Mutations in a nanobody designed against Burkholderia pseudomallei uracil phosphoribosyltransferase

The target is uracil phosphoribosyltransferase from Burkholderia pseudomallei, a pyrimidine salvage enzyme. The site combines strands bearing aromatic and aliphatic side chains with neighboring helices and loops that add charged and polar groups. All structures and outcomes described here are computed, and none rests on a binding measurement.

Target sequence: MKQDSRFPNLFILDHPLIQHKLTHMRDKDTSTRTFRELLREITLLMGYEITRNLPITTKRVETPLVEIDAPVIAGKKLAIVPVLRAGVGMSDGLLELIPSARVGHIGVYRADDHRPVEYLVRLPDLEDRIFILCDPMVATGYSAAHAIDVLKRRGVPGERLMFLALVAAPEGVQVFQDAHPDVKLYVASLDSHLDDHAYIVPGLGDAGDRLFGTKN

Starting nanobody, 121 residues: DVQLVESGGGLVQAGGSLRLSCAASGFTGSIIAMYWGRQAPGKGREWVSGIIWIIDEIAYASSVKGRFTISRDNAKNTLYLQMNNLKPEDTALYYCARVEPGPNGDDRAYWGQGTQVTVSS

Backbone model:
Amino acid sequence: MKQDSRFPNLFILDHPLIQHKLTHMRDKDTSTRTFRELLREITLLMGYEITRNLPITTKRVETPLVEIDAPVIAGKKLAIVPVLRAGVGMSDGLLELIPSARVGHIGVYRADDHRPVEYLVRLPDLEDRIFILCDPMVATGYSAAHAIDVLKRRGVPGERLMFLALVAAPEGVQVFQDAHPDVKLYVASLDSHLDDHAYIVPGLGDAGDRLFGTKN
Amino acid sequence: DVQLVESGGGLVQAGGSLRLSCAASGFTGSIIAMYWGRQAPGKGREWVSGIIWIIDEIAYASSVKGRFTISRDNAKNTLYLQMNNLKPEDTALYYCARVEPGPNGDDRAYWGQGTQVTVSS
């Protein structure tokens, strides 16, 4: 993983397979179907990297030869919380990796006065779970920061929260870090900037439109 | 012009039922969700129930779960709220809202004018 000195809580997943798949997702000619498949695959690979420090316990198992105490992931300790709309496309890849994970959803929009409005908050029981929030894009950073606020208001500490995205702009990462310096943000790429319409450059376009085959 | 028009409100005695409708017209964008909110006198807006298209989910506020049923008729572009076993605390102006994708991933909402529901004891 790489880091940027401007952003202590940002981790860039620079694995060649992740970067290769991201490049194909950036390609404007990649079809909706292929984009969806790549999103699932890249998210599985990114999920593998970010779960390295999952808690481990042991289970007594009988191999064909001997009985041993072997490592297993401790309990049901994960929840996946995609941010609607595009984050849903990432949940499939994470679930393929961690099929026992619980799934929540957060839907938010900004009102004309920039106040966030939550039109959906569905969360599993909080307990001692680790939460992976996800959205392919962190552009302005406000929706990502607000999604973390939803969990923190309910008593989940920052060390049990992480946010996973494909591409982020420095402007959005700054917003996220200012709001939540205690929450790790994982990306495949830190891109150059936001354009005049708040699109990530070079980016990949609108991830929701590419994932669902819609036009805006 | 995009428009959401609520109807079906009125005066009803406690324990009664009403069915609200929200007719949508002029929308050409993709839909993320539609939901009902309400605002009681002197109180802020309360989210009541919603349909989230992309995950095929229906959700209810705890205060109405089991009594209210949200549904949609796609042919008529109409959202419904069946309200059963009404209580005086359900008295409010009921609004529907439609959430669509906005530019740069910022979602947008459209609101109707609302329909008044008054539940007498």

Numbering is sequential along each chain and follows no antibody scheme. In the starting model, binder Ile32, Ala33 and Tyr35 of CDR1 gather around target Tyr119. In CDR2, Ile52, Ile54 and Ile55 cover target Leu84, Arg85, Val88, His105 and Leu120, while CDR3 lies against target Tyr109, Tyr119 and Arg85. Each variant is made from the best design so far, called the reference, and is compared with it.

The first variant is Ala33Val+Asn104Gly. Binder Ala33 rests on target Tyr119, and Asn104 in CDR3 only grazes target Ala139, Ala198, Tyr199 and Asp206. Binding is predicted to be looser than for the reference, and the pair is not kept. Val33 still meets target Tyr119, and the Gly104 backbone forms hydrogen bonds with target Thr140 and Ala198. However, binder Tyr35, Trp47 and Val99 lose contacts with target Tyr119, which suggests that disturbance around this ring outweighs the new bonds.

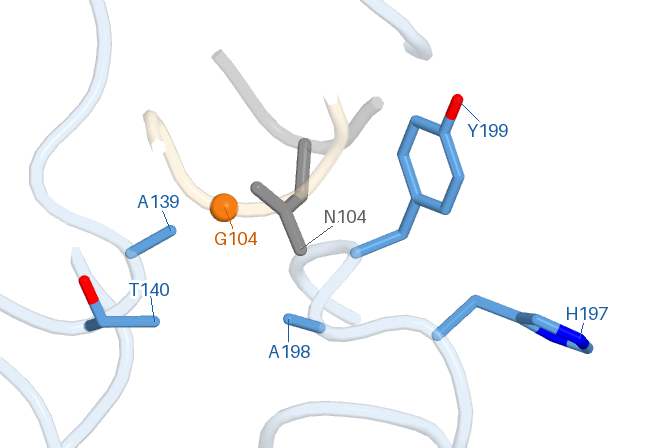
Asn104Gly near target Ala139, Thr140, His197, Ala198 and Tyr199, with the old side chain in gray, the new residue in orange and target residues in blue. Throughout, dashed lines are the polar contacts of just the one model drawn; the text goes by what most predictions agree on, which may be fewer bonds.

Ala33Val is next made alone, again replacing the methyl group that touches target Tyr119. It is predicted to underperform the reference and is set aside. No reliable bound structure emerges, so its contacts cannot be read. One possibility is that a branched side chain does not fit among the present neighbors.

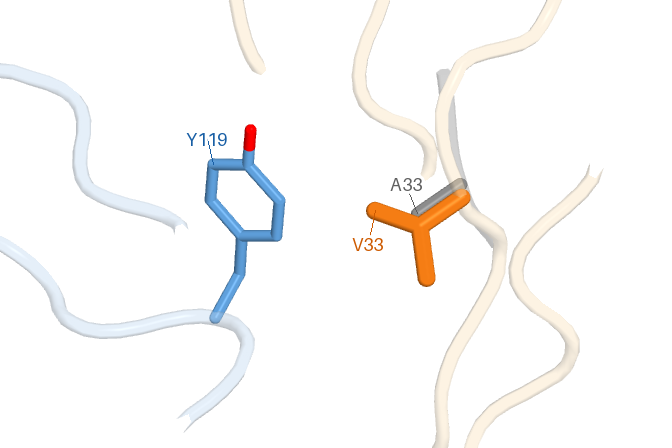
Ala33Val beside target Tyr119.

Asp107Tyr changes a CDR3 residue that lies against target Tyr109 and forms a hydrogen bond with target Tyr119. The variant is expected to bind far less tightly than the reference, which stays in place. The nanobody cannot be positioned with confidence. A large ring may be hard to accommodate beside the two target tyrosines, although loss of the carboxylate could also matter.

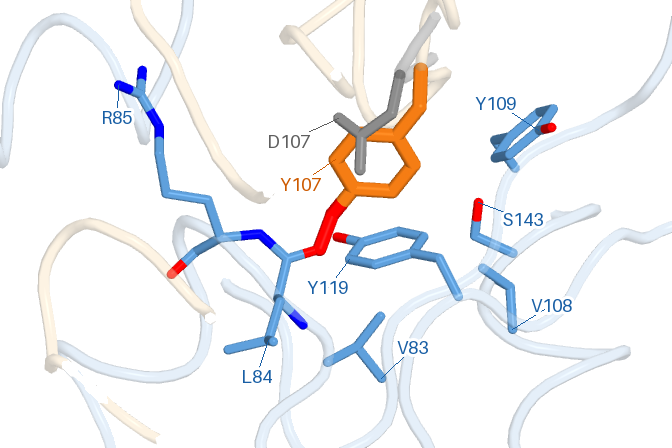
Asp107Tyr with target Leu84, Arg85, Tyr109, Tyr119 and Ser143.

Ile54Val+Asn104Gly shortens a CDR2 residue that contacts target Leu84 and Arg85, and removes the CDR3 side chain that skims the region around target Ala198. The predicted change in binding is an increase, and this variant becomes the reference. Val54 keeps both partners and adds target Val88 and Phe212. The Gly104 backbone and binder Asp106 each form a hydrogen bond with target Thr140, while binder Pro101 leaves target Arg85. Smaller residues may let both loops settle closer, but neither mutation can be credited separately.

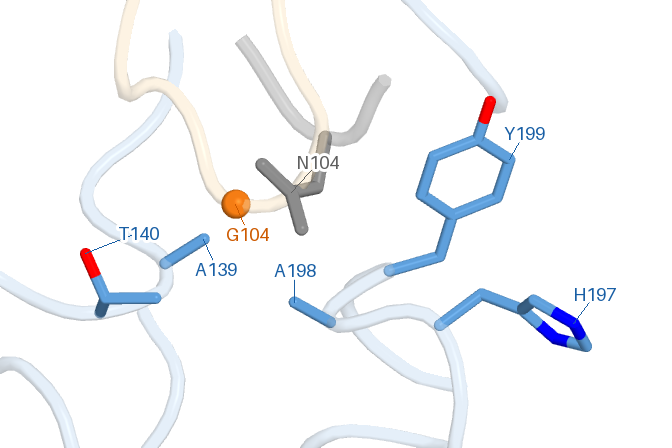
Asn104Gly among target Ala139, Thr140, His197, Ala198 and Tyr199.

Tyr35Leu replaces a CDR1 ring that now touches target Tyr109 and Tyr119 and forms a hydrogen bond with the former. The modelled binder is likely tighter than the reference, and Leu35 is carried forward. The leucine retains contact with target Tyr119. Binder Asp107 gives up its hydrogen bond to that tyrosine and pairs its backbone with that of target Arg110. A more compact hydrophobic residue plausibly relieves crowding and allows CDR3 to align with the target strand.

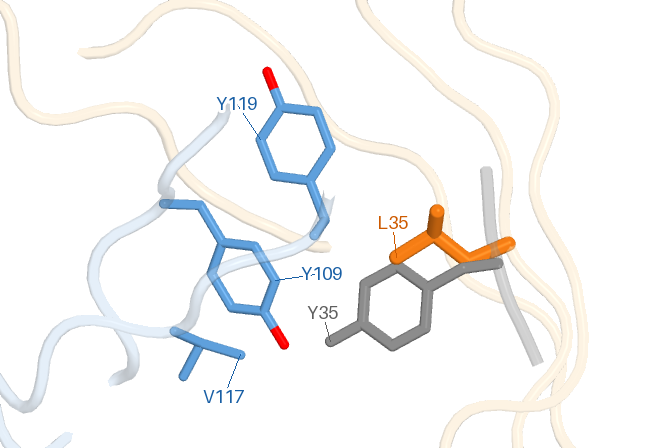
Tyr35Leu with target Tyr109, Val117 and Tyr119.

Val99Trp alters a CDR3 residue seated against target Tyr109 and Tyr119. Its predicted standing is far below the reference, and it is discarded. No dependable complex is obtained. The likely explanation is that an indole needs much more room than valine occupies beside these rings.

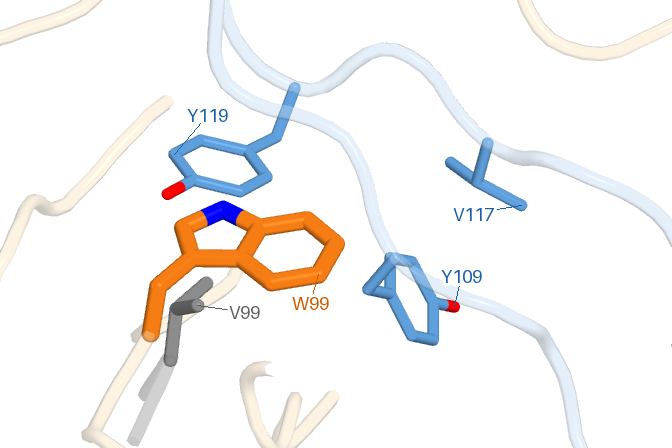
Val99Trp with target Tyr109, Val117 and Tyr119.

Ala33Val is now made in the reference carrying Leu35, Val54 and Gly104, where Ala33 still touches target Tyr119. The variant is predicted to bind more tightly and becomes the new reference. Val33 reaches target Arg85 as well as Tyr119, binder Ile32 gains target Phe212, and framework Trp47 settles on target Val117 and Tyr119. Some contacts lapse, including that of binder Val99 with target Tyr109.

The same mutation thus has opposite predicted effects in different backgrounds. Gly104 was present in the first variant, so it is not sufficient for the reversal. Nearby Leu35 may have made room for the valine, though a contribution from Val54 cannot be excluded.

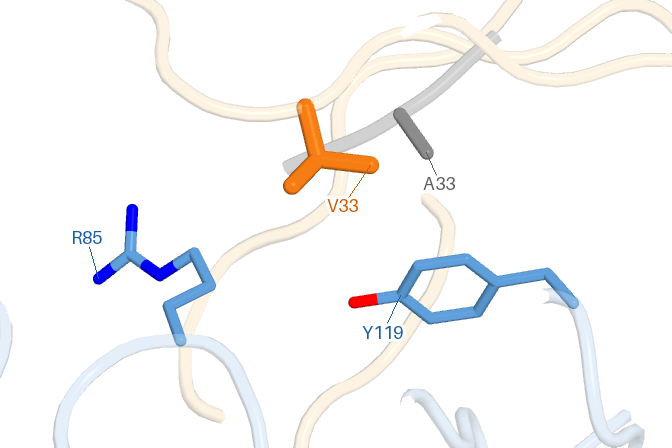
Ala33Val with target Arg85 and Tyr119.

Ile32Pro changes the CDR1 residue lying on target Arg85 and Phe212. Computed binding is essentially unchanged, and Ile32 is retained. Proline keeps both partners, and binder Gly29 and Ser30 make backbone hydrogen bonds with target Gly213 and Phe212, respectively. These gains may be offset at target Arg85, which loses its contact with binder Val33 and its salt bridge with binder Glu100.

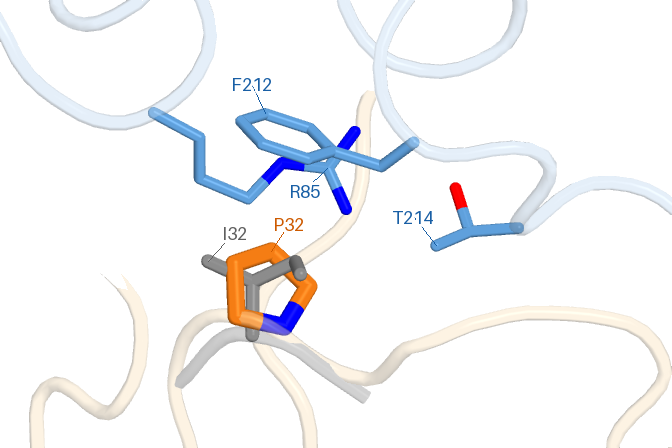
Ile32Pro with target Arg85, Phe212 and Thr214.

Asp106Gly+Arg108Tyr involves two CDR3 residues. Asp106 forms a salt bridge with target Arg110 and hydrogen bonds with target Thr140 and Ser143, while Arg108 leans on that same arginine. Predicted binding is on par with the reference, so neither mutation is adopted. Gly106 makes only marginal contact, but Tyr108 lies against target Arg110 and His114 and forms a hydrogen bond with the histidine. The tyrosine may compensate for the lost polar network, although the pair does not separate the two effects.

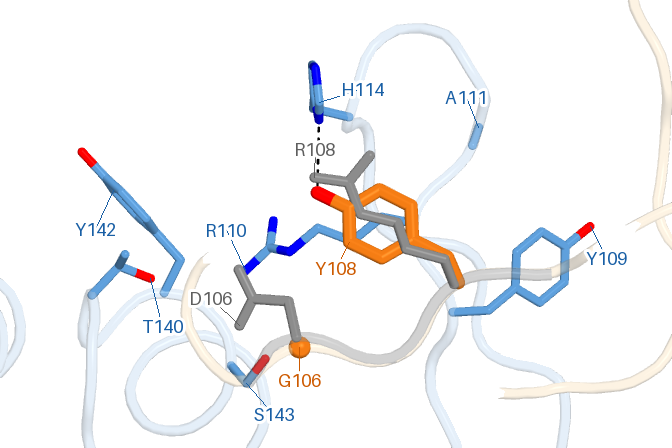
Asp106Gly+Arg108Tyr with target Arg110, His114, Thr140 and Ser143.

Val33Glu places a carboxylate where the binder's valine contacts target Arg85 and Tyr119. It is predicted to underperform the reference by a wide margin, and Val33 stays. Glu33 touches target Arg85 without forming a salt bridge and no longer reaches target Tyr119. Binder Leu35 also loses that tyrosine, and Ile32 loses target Phe212. The result suggests that a charge is poorly accommodated in this hydrophobic cluster, even with an arginine close by.

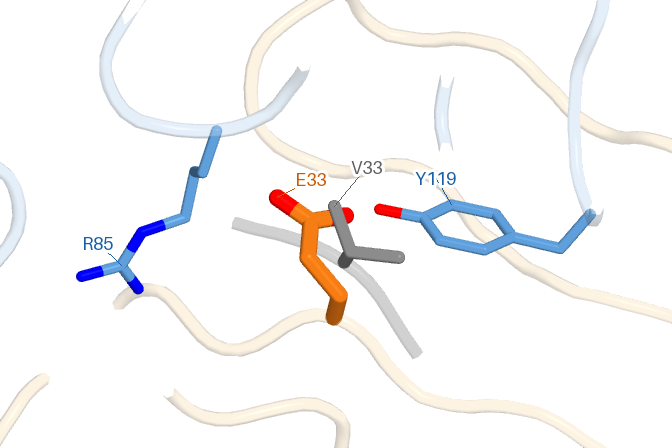
Val33Glu with target Arg85 and Tyr119.

Val54Leu lengthens the CDR2 side chain that touches target Val88 and Phe212. The variant is expected to bind about as well as the reference and is not adopted. Leu54 keeps these contacts and adds target Arg85, while binder Trp47 loses target Val117. This patch appears to accept either aliphatic shape, with no clear reward for extra reach.

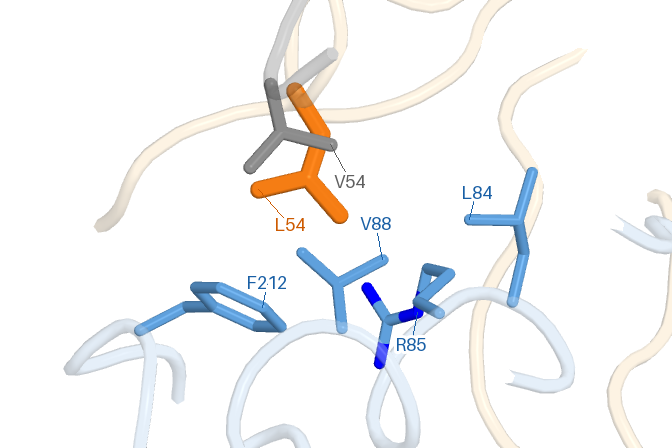
Val54Leu with target Leu84, Arg85, Val88 and Phe212.

Glu100His replaces a CDR3 residue that forms a salt bridge with target Arg85 and also sits near the like charge of target Asp209. No appreciable change in binding is predicted, and Glu100 remains. His100 forms a hydrogen bond with target Asp209 and touches target Asn216, while binder Val33 and Val99 lose contacts with target Arg85. Removing an attraction and a repulsion together may leave the balance about even.

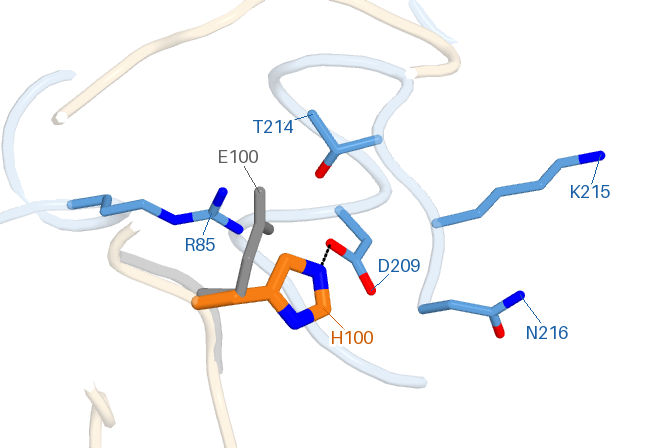
Glu100His with target Arg85, Asp209 and Asn216.

In Pro101Leu+Arg108Val, the original CDR3 proline rests on target Arg85 and Asp206, and the arginine on target Arg110. The modelled binder is likely on par with the reference, which is retained. Leu101 keeps target Asp206 and adds a backbone hydrogen bond to target Asn216, whereas Val108 scarcely reaches the target. Unless the two effects cancel, neither original side chain appears essential.

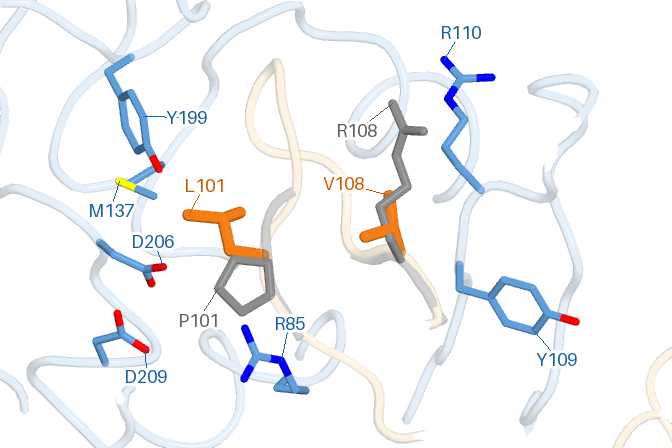
Pro101Leu+Arg108Val with target Arg85, Tyr109, Arg110 and Asp206.

Ala109Leu enlarges a CDR3 residue of the binder that touches the target's Tyr109. In the prediction it falls far short of the reference, and it is dropped. Leu109 contacts both target Tyr109 and Tyr119, but binder Val33 loses target Arg85 and Tyr119, and Leu35 loses target Tyr109. The leucine probably gains its contact by displacing CDR1 from the same rings.

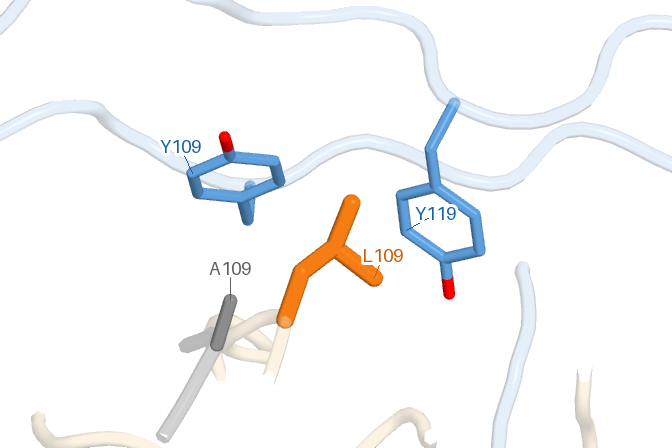
Binder Ala109Leu with target Tyr109 and Tyr119.

Gly29Thr+Ile52Val alters a CDR1 glycine that brushes target Gly213 and a CDR2 isoleucine that spans target Leu84, Tyr119 and Leu120. The variant is expected to bind as well as the reference and is not carried forward. Thr29 finds no consistent partner. Val52 loses only target Leu120, which binder Glu57 now contacts, perhaps making up for the missing methyl group.

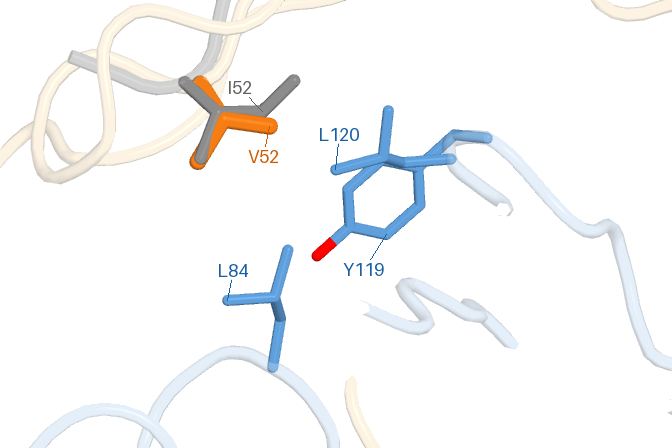
Ile52Val with target Leu84, Tyr119 and Leu120.

Pro101Trp replaces the CDR3 proline that lies against target Arg85 and Asp206. The computed change in binding is negligible, so Pro101 stays. Trp101 keeps target Asp206 and extends to target Met137 and Tyr199. Meanwhile, binder Ile52 loses target Leu84, and Val54 loses target Val88 and Phe212. There seems to be room for a large ring here, but the gain may be spent in poorer CDR2 packing.

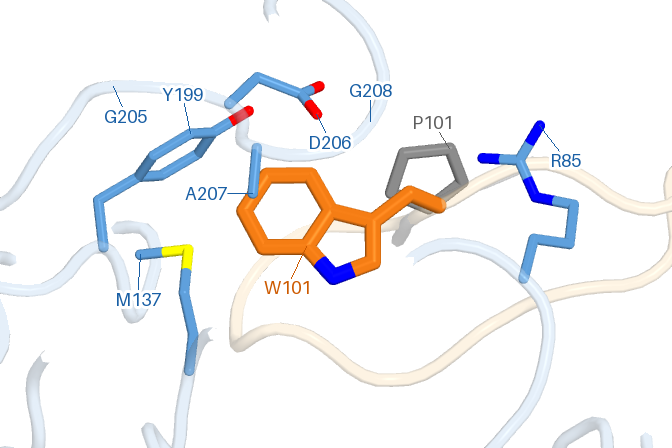
Pro101Trp with target Arg85, Met137, Tyr199 and Asp206.

The best design overall is Ala33Val+Tyr35Leu+Ile54Val+Asn104Gly. It is predicted to bind far better than the starting nanobody, and its interface is modelled with confidence.

Final sequence: DVQLVESGGGLVQAGGSLRLSCAASGFTGSIIVMLWGRQAPGKGREWVSGIIWVIDEIAYASSVKGRFTISRDNAKNTLYLQMNNLKPEDTALYYCARVEPGPGGDDRAYWGQGTQVTVSS

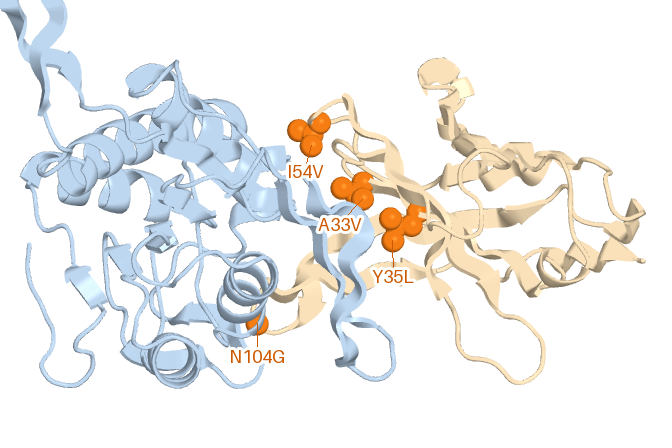
The final complex, with the target in pale blue, the binder in pale orange and side chains that differ from the start as orange spheres.

The predictions favor a closely fitted hydrophobic cluster around target Tyr109 and Tyr119, supplied by binder Val33, Leu35, Ile52 and Ala109 together with framework Trp47 and Trp111. Size appears to be balanced across this cluster, since valine at position 33 is favored only in the background containing Leu35 and Val54. Beside it, binder positions 32, 54 and 55 present medium-sized nonpolar side chains to target Leu84, Arg85, Val88, His105 and Phe212, with valine and leucine serving about equally at 54.

In CDR3, the favored design relies heavily on backbone hydrogen bonds, from Val99 to target Arg85, from Gly104 to target His197 and Ala198, and from Asp107 to target Arg110. Binder Glu57, Glu100 and Asp106 form salt bridges with target Arg122, Arg85 and Arg110, respectively. Even so, binder positions 100, 101, 106 and 108 accept the replacements tried, some only in pairs, without clear gain or loss. What the predictions disfavor most is a negative charge at binder position 33 and added bulk at 99, 107 or 109, where compact valine, aspartate and alanine are preferred next to the target's two tyrosines.